The binder covered a mostly helical surface of a DUF2487 family protein from Jeotgalicoccus. At one side of this site, a phenylalanine sat among glutamates. Next came a loop carrying an arginine, and then the target's last helix, where lysines mixed with nonpolar side chains.

Target sequence: MLYNNRDLRVLKEEIEFVDTAIVPVMNIDFDGNMLHHANNLELIQHVTVQLEKQLKGRLLITPALTIVGGNTDSLITYKDQLFEYGFKKVISLSFDAAESEGVNNIKINSIPISDMDNNMKISIINDEVKSVIKQIINVWNQ

Starting minibinder, 63 residues: SLFARQTSELAATYTQEQVAAMREEAENKTAAARRSKDRKAAAVLDKFVDTLTLALSEIDDNN

Predicted structure:
Amino acid sequence: MLYNNRDLRVLKEEIEFVDTAIVPVMNIDFDGNMLHHANNLELIQHVTVQLEKQLKGRLLITPALTIVGGNTDSLITYKDQLFEYGFKKVISLSFDAAESEGVNNIKINSIPISDMDNNMKISIINDEVKSVIKQIINVWNQ
Amino acid sequence: SLFARQTSELAATYTQEQVAAMREEAENKTAAARRSKDRKAAAVLDKFVDTLTLALSEIDDNN
């Protein structure tokens, strides 16, 4: 499921099957690293779309959580509300560590893709998606 | 574990195309079990889809 009106209208009825929330996490600063952060944003957006597509009916992809200056308080609020809603698993998906008690963190490799041709970009995204899917399935079968 | 052994046995026994076809069929059965609100069948089928997904990844890694 994606975070849109169509999918969210049925989420309450489907929560026993859609039991995992994926929280994309972006650590950014508005400084000399903005191009690096923009590259990572493009990459995680492609990865999360493919995760939902390949793991249909198992996931909700939440809106991306942006952390400025390393403040993780909003991640605690995200996980608390997601567990209260009825999700059984909360997985943070990030380039840096994005840990909180009861949340599994899965990291993506920060690969500079913005200047790649489309075929190479697709190949890199598919490799990252494959790696993240293996880790999600491992969380589900612990 | 039994799960890891089943994954490796599928990857060693079947082609990529065969495992992909098994996964599509298992996904169709999972969707049917969810429509009927059969939680136990859906949970069993979800684990089988997970096994097939990992087997596809193992076949791809070996090539």

The binder's third helix made most of the contacts, reaching from target F17 past R58 to I137, K134 and K130, while its first two helices contributed less. In each round, a script made one or two replacements in the working design, meaning the best-ranked variant so far. All structures and binding effects here were model predictions, and experiments might tell a different story.

## Round 1: Position 57

The first replacement was S to I at position 57, on the binder's third helix. The serine had rested against target K130 and K134, hydrogen bonding to the latter. The variant ranked far better and became the working design. Isoleucine gave up the hydrogen bond but still touched both lysines and also reached target I133. Lysine has a long hydrocarbon stem beneath its charged tip, so these residues probably formed a nonpolar patch that isoleucine fitted well.

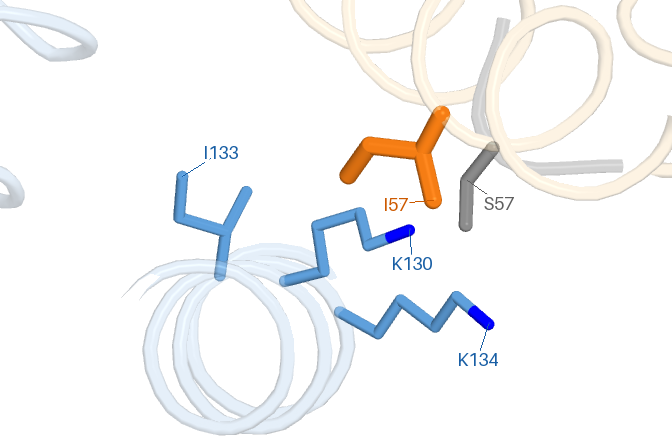
S to I at position 57, with the old side chain in gray, the new one in orange, and target K130, I133 and K134 in blue. In every panel, a dashed line is a polar contact in that particular model; some don't hold up in repeat predictions, and the text doesn't count them.

## Round 2: Positions 39 and 54

Two third-helix replacements came together, R to G at position 39 and L to F at position 54. The arginine had formed a salt bridge with target E16, and the leucine had lain against target K134 and I137. The pair was computed to be highly unfavorable and was dropped. Glycine hardly reached the target, while phenylalanine kept leucine's partners and binder E58 gained a salt bridge to target K134. The lost charge pair, glycine's tendency to loosen helices or the ring's bulk could each have been responsible.

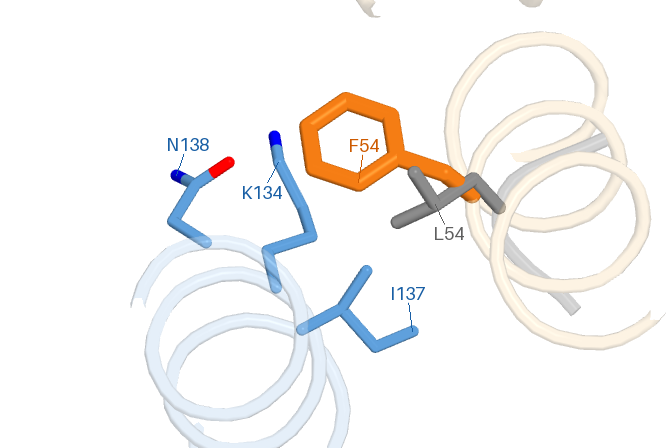
L to F at position 54, beside target K134, I137 and N138.

## Round 3: Positions 42 and 50

On the same helix, A to V at position 42 was paired with D to E at position 50. The alanine had touched target F17. The aspartate had formed a salt bridge with target R58, contacted I137 and hydrogen bonded to N141. Far superior by the score, this variant became the working design.

Valine stayed against F17, and glutamate kept aspartate's partners while extending to target W140. Elsewhere, binder R23 and K47 gained hydrogen bonds to target Q54 and N141, respectively, and binder R34 settled against target G57. Slightly larger side chains of the same character may have filled the interface better, though neither replacement could be credited alone.

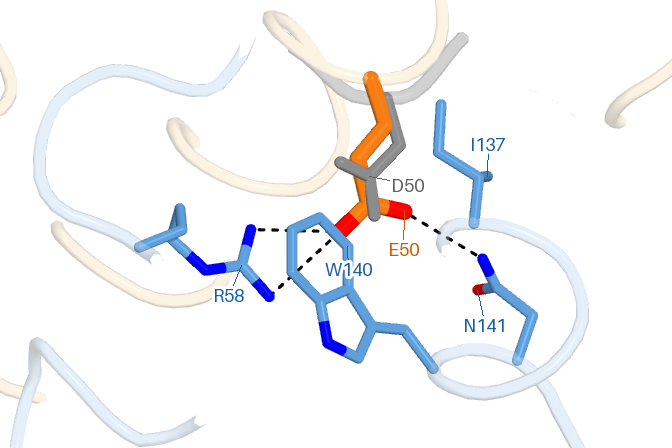
D to E at position 50, among target R58, I137, W140 and N141.

## Round 4: Position 61

Near the end of the third helix, the replacement was D to A at position 61, where aspartate had made salt bridges to target K130 and K134. The result was expected to be a weaker binder and was set aside. Alanine held no lasting contact with the target, although binder D60 now leaned against K130. A negative charge probably suited this spot beside the lysine tips.

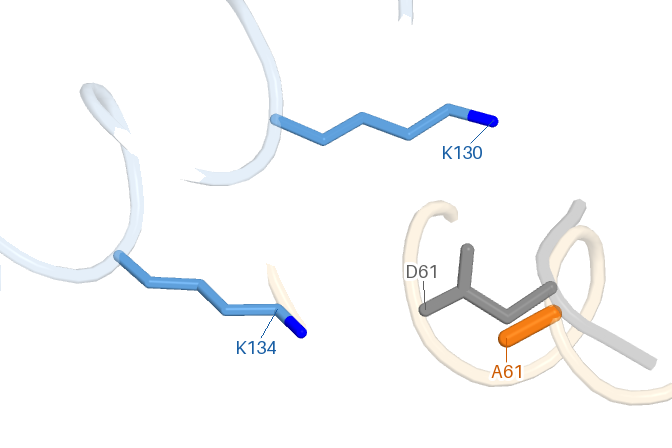
D to A at position 61, near target K130 and K134.

## Round 5: Position 53

Midway along that helix came T to F at position 53. The threonine had only grazed target Q54, L55 and I133. This variant ranked far worse, so threonine stayed. The ring made contact with Q54 and I133, but binder I57 lost I133 and binder D61 lost its salt bridge to target K130. Despite some gains elsewhere, the added bulk seemed to displace useful neighbors.

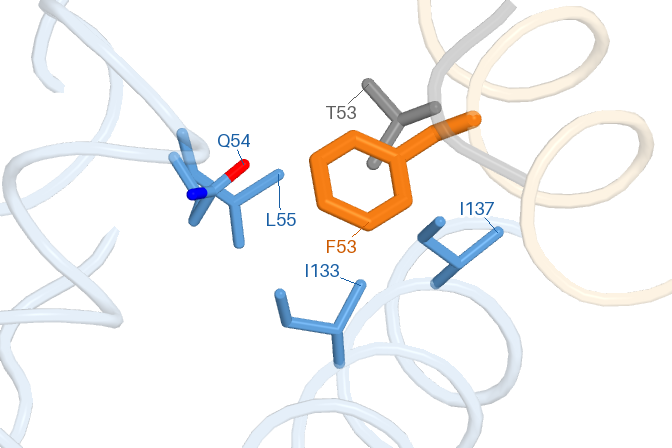
T to F at position 53, with target Q54, L55, I133 and I137.

## Round 6: Position 50

Next was E to W at position 50, whose glutamate had engaged target R58, I137, W140 and N141. The replacement was computed to be unfavorable and was not kept. Tryptophan lay against the last three, without the salt bridge to R58 or the hydrogen bond to N141. Binder K47 also lost its bond to N141, while binder E27 picked up a salt bridge to R58. A broad aromatic surface apparently did not make up for the disturbed polar network.

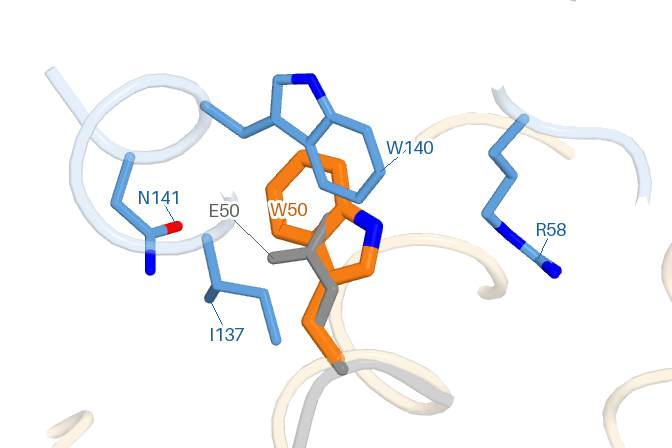
E to W at position 50, facing target R58, I137, W140 and N141.

## Round 7: Position 34

The second helix received R to Q at position 34. The arginine had touched target F17 and G57 and hydrogen bonded to the G57 backbone, while sitting near the like charge of target R58. The variant was inferior by the score, and arginine remained. Glutamine kept only the F17 contact, and binder D60 gained a hydrogen bond to target N126. Glutamine may have given up the hold on the target's loop without offering enough in return.

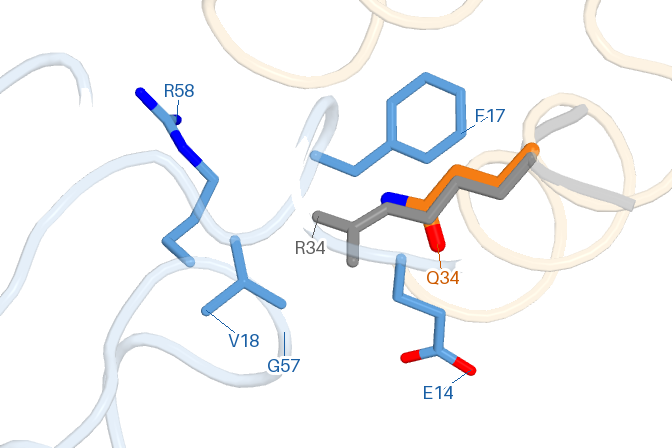
R to Q at position 34, with target E14, F17, V18, G57 and R58.

## Round 8: Position 3

On the first helix, the replacement was F to M at position 3, where phenylalanine had rested on target I137. This variant ranked better and was carried forward. Methionine touched target N141 instead. Its flexible chain may have fitted this edge of the site more easily than a rigid ring, but the exchange of contacts did not clearly explain the gain.

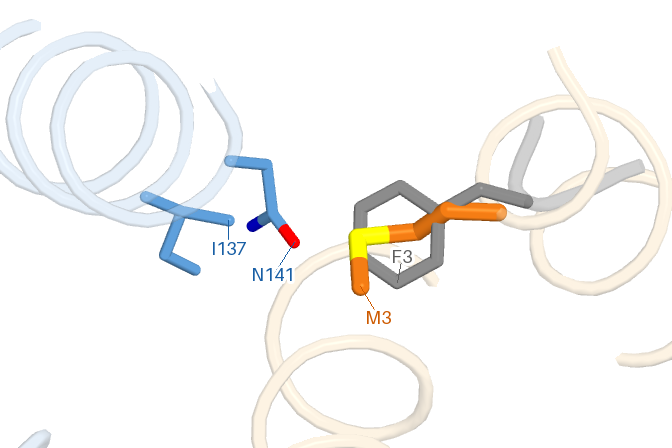
F to M at position 3, near target I137 and N141.

## Round 9: Positions 42 and 50

This round combined V to M at position 42 with E to Y at position 50. Valine had sat against target F17, and glutamate had linked target R58 with I137, W140 and N141. Expected to be a much weaker binder, the variant was discarded. Methionine still met F17, although binder R39 no longer did. Tyrosine kept I137 and W140, lost N141, and hydrogen bonded to R58 in place of the salt bridge. Losing the acid plausibly hurt, as in round 6, but crowding around F17 could also have contributed.

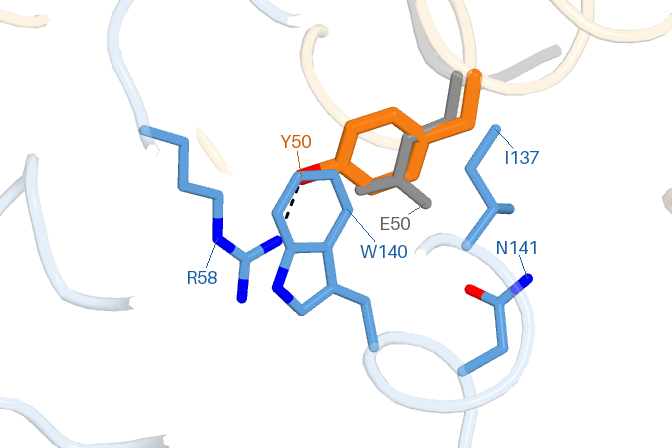
E to Y at position 50, beside target R58, I137, W140 and N141.

## Round 10: Positions 34 and 61

Here R to V at position 34 accompanied D to E at position 61. The arginine had contacted target F17 and G57, and the aspartate had paired with target K130 and K134. The variant ranked about the same, leaving the working design unchanged. Valine touched target E14 and F17, glutamate bridged only to K134, and binder K37 lost its salt bridge to target E16. The new E14 contact or relief of repulsion from target R58 may have offset the losses, though the two replacements could not be separated.

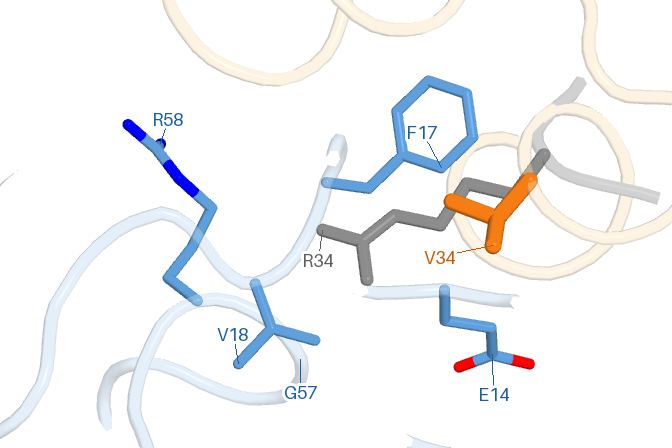
R to V at position 34, among target E14, F17, V18, G57 and R58.

## Round 11: Positions 34 and 60

The next pair was R to K at position 34 and D to T at position 60. The arginine had lain against target F17 and G57, while the aspartate, late in the third helix, had a salt bridge to target K130. The combination was inferior by the score and was dropped. Lysine preserved the F17 contact and the G57 backbone bond but no longer nestled against G57, and threonine hydrogen bonded to K130. Either the looser fit or the missing charge pair could have explained the decline.

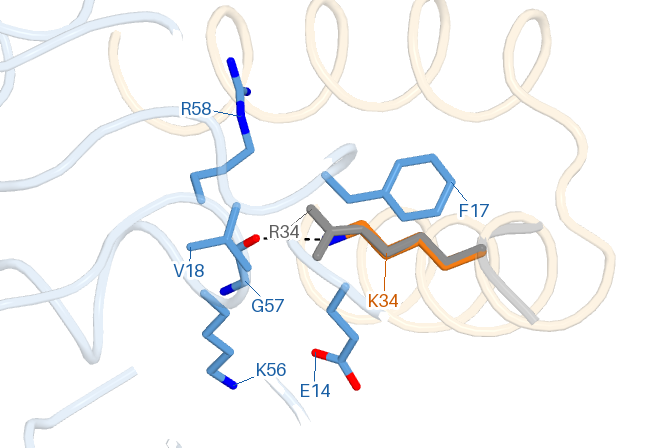
R to K at position 34, with target residues including F17, G57 and R58.

## Round 12: Positions 46 and 47

Adjacent third-helix residues changed, D to T at position 46 and K to S at position 47. The aspartate had pressed against target R58 in a salt bridge, and the lysine had hydrogen bonded to target N141. Together the replacements were computed to be very unfavorable, and neither was kept. Threonine scarcely reached R58, serine had no stable partner on the target, and binder K37 and R39 lost contact with target F17. These small neutral residues probably lacked the charge or reach to hold the middle of the interface.

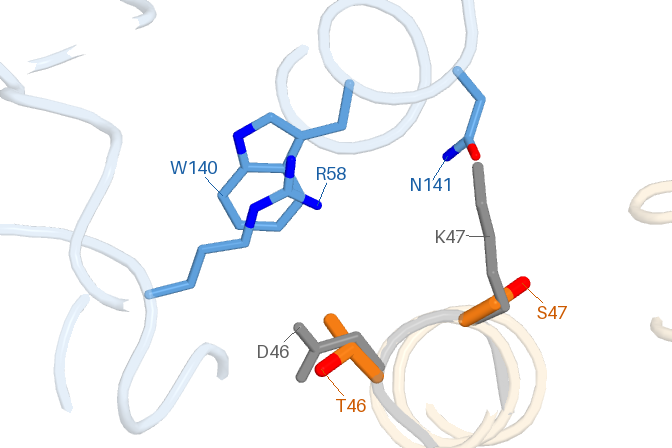
D to T at position 46 and K to S at position 47, with target R58, W140 and N141.

## Round 13: Positions 27 and 39

E to K at position 27, on the second helix, came with R to A at position 39. The glutamate had merely brushed target Q54 and K56, whereas the arginine had bridged to target E16 and touched F17. The variant ranked far worse and was set aside. Both new residues made only marginal contact. Binder K37 lost its own bridge to E16, and binder R34 shifted its backbone hydrogen bond from target G57 to K56. Together with round 2, this suggested that R39 mattered, although it was never replaced alone.

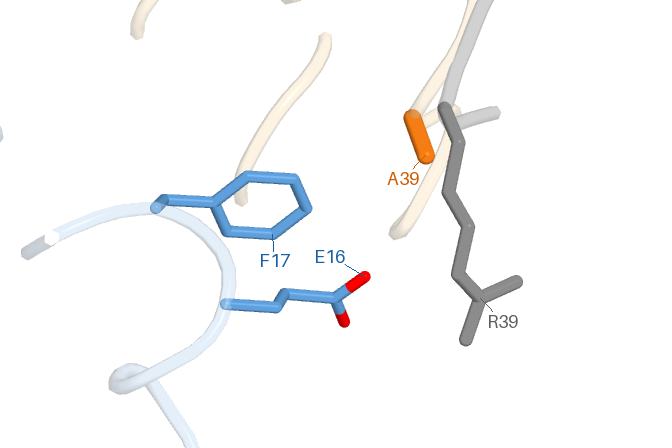
R to A at position 39, beside target E16 and F17.

## Round 14: Position 57

The replacement was I to W at position 57, where isoleucine had sat among target K130, I133 and K134. The result was expected to be a far weaker binder, so isoleucine stayed. Tryptophan kept the lysines but touched target Q54 instead of I133. Like the original serine, it missed I133, suggesting that this patch suited a medium-sized nonpolar side chain.

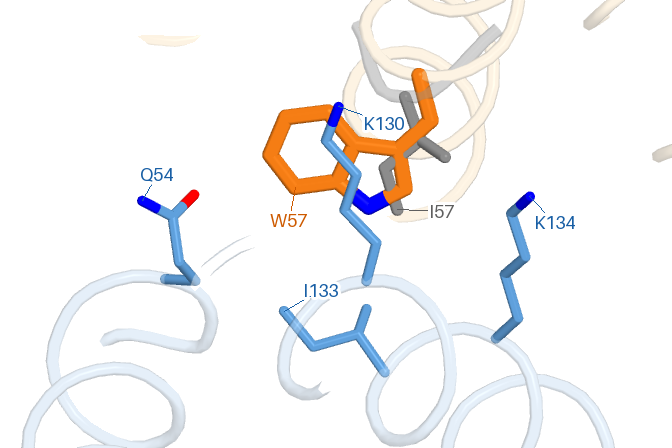
I to W at position 57, with target Q54, K130, I133 and K134.

## Round 15: Position 16

On the second helix came Q to E at position 16, whose glutamine had no persistent contact with the target. The change was computed to be roughly neutral and was not adopted. Glutamate also stayed clear of the target, so the added charge was probably too distant to matter.

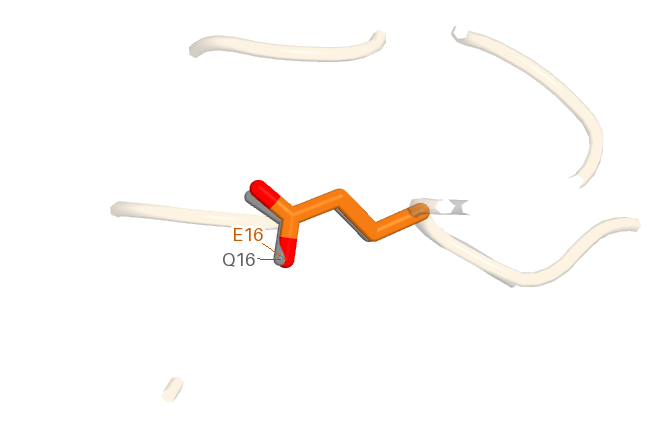
Q to E at position 16, with no target residue close enough to be drawn.

## Round 16: Positions 34 and 50

R to Y at position 34 was combined with E to S at position 50. The arginine had met target F17 and G57, and the glutamate had reached target R58, I137, W140 and N141. By the score, the variant was far inferior, and it was dropped. Tyrosine kept F17 but hydrogen bonded to the backbone of target E13 instead of G57, while serine retained only I137. Binder K37 lost target E16 and F17, and binder R39 lost F17. Removing the acid at position 50 likely hurt again, though disruption around F17 may have mattered too.

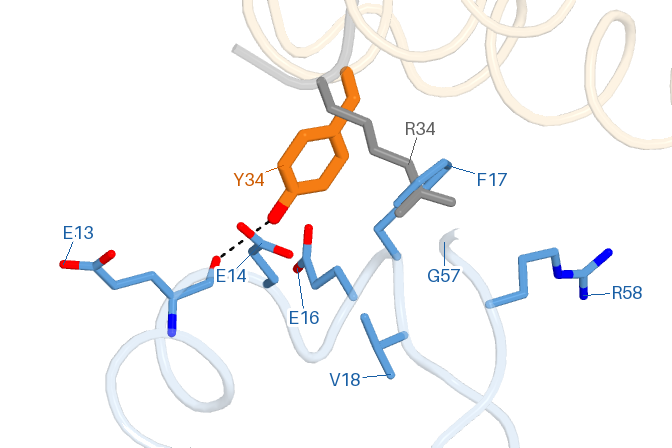
R to Y at position 34, with target residues including E13, F17 and G57.

## What the predictions favored

The best design overall was the working design from round 8, which ranked far better than the start. It carried F to M at position 3, A to V at position 42, D to E at position 50 and S to I at position 57.

Final sequence: SLMARQTSELAATYTQEQVAAMREEAENKTAAARRSKDRKAVAVLDKFVETLTLALIEIDDNN

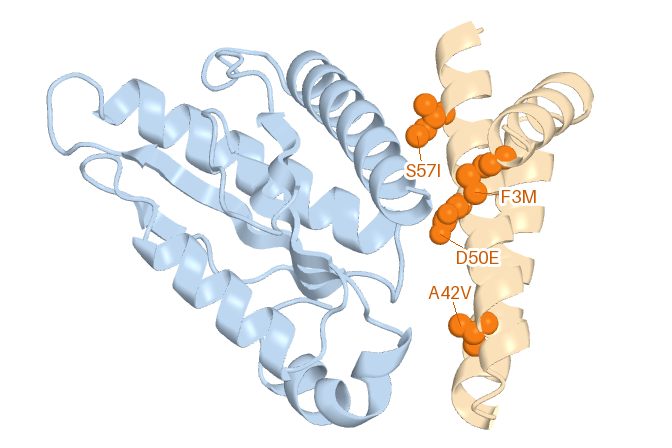
The final complex, with the target in pale blue, the binder in pale orange and the side chains that differ from the start as orange spheres.

The predictions favored a binder helix that combined modest nonpolar side chains with well-placed charges. The clearest single gain came from isoleucine at position 57, against target I133 and its flanking lysines. Acids at binder positions 46 and 50 paired with target R58, and those at 60 and 61 met target K130, with D61 also reaching K134. Binder K47 offered a hydrogen bond to target N141, beside which methionine was preferred to phenylalanine at position 3.

At the other end, binder R34, K37, R39 and V42 surrounded target F17, with K37 and R39 supplying positive charge for target E16. Arginine at 34 outranked glutamine, although valine was tolerated in one paired replacement. The evidence for positions 39, 42, 46, 47 and 60 came only from paired replacements and was therefore less certain.

Against this target, the predictions favored keeping those charge pairs, avoiding large aromatic rings at binder positions 50, 53 and 57, and adding only as much bulk as the neighboring contacts could accommodate.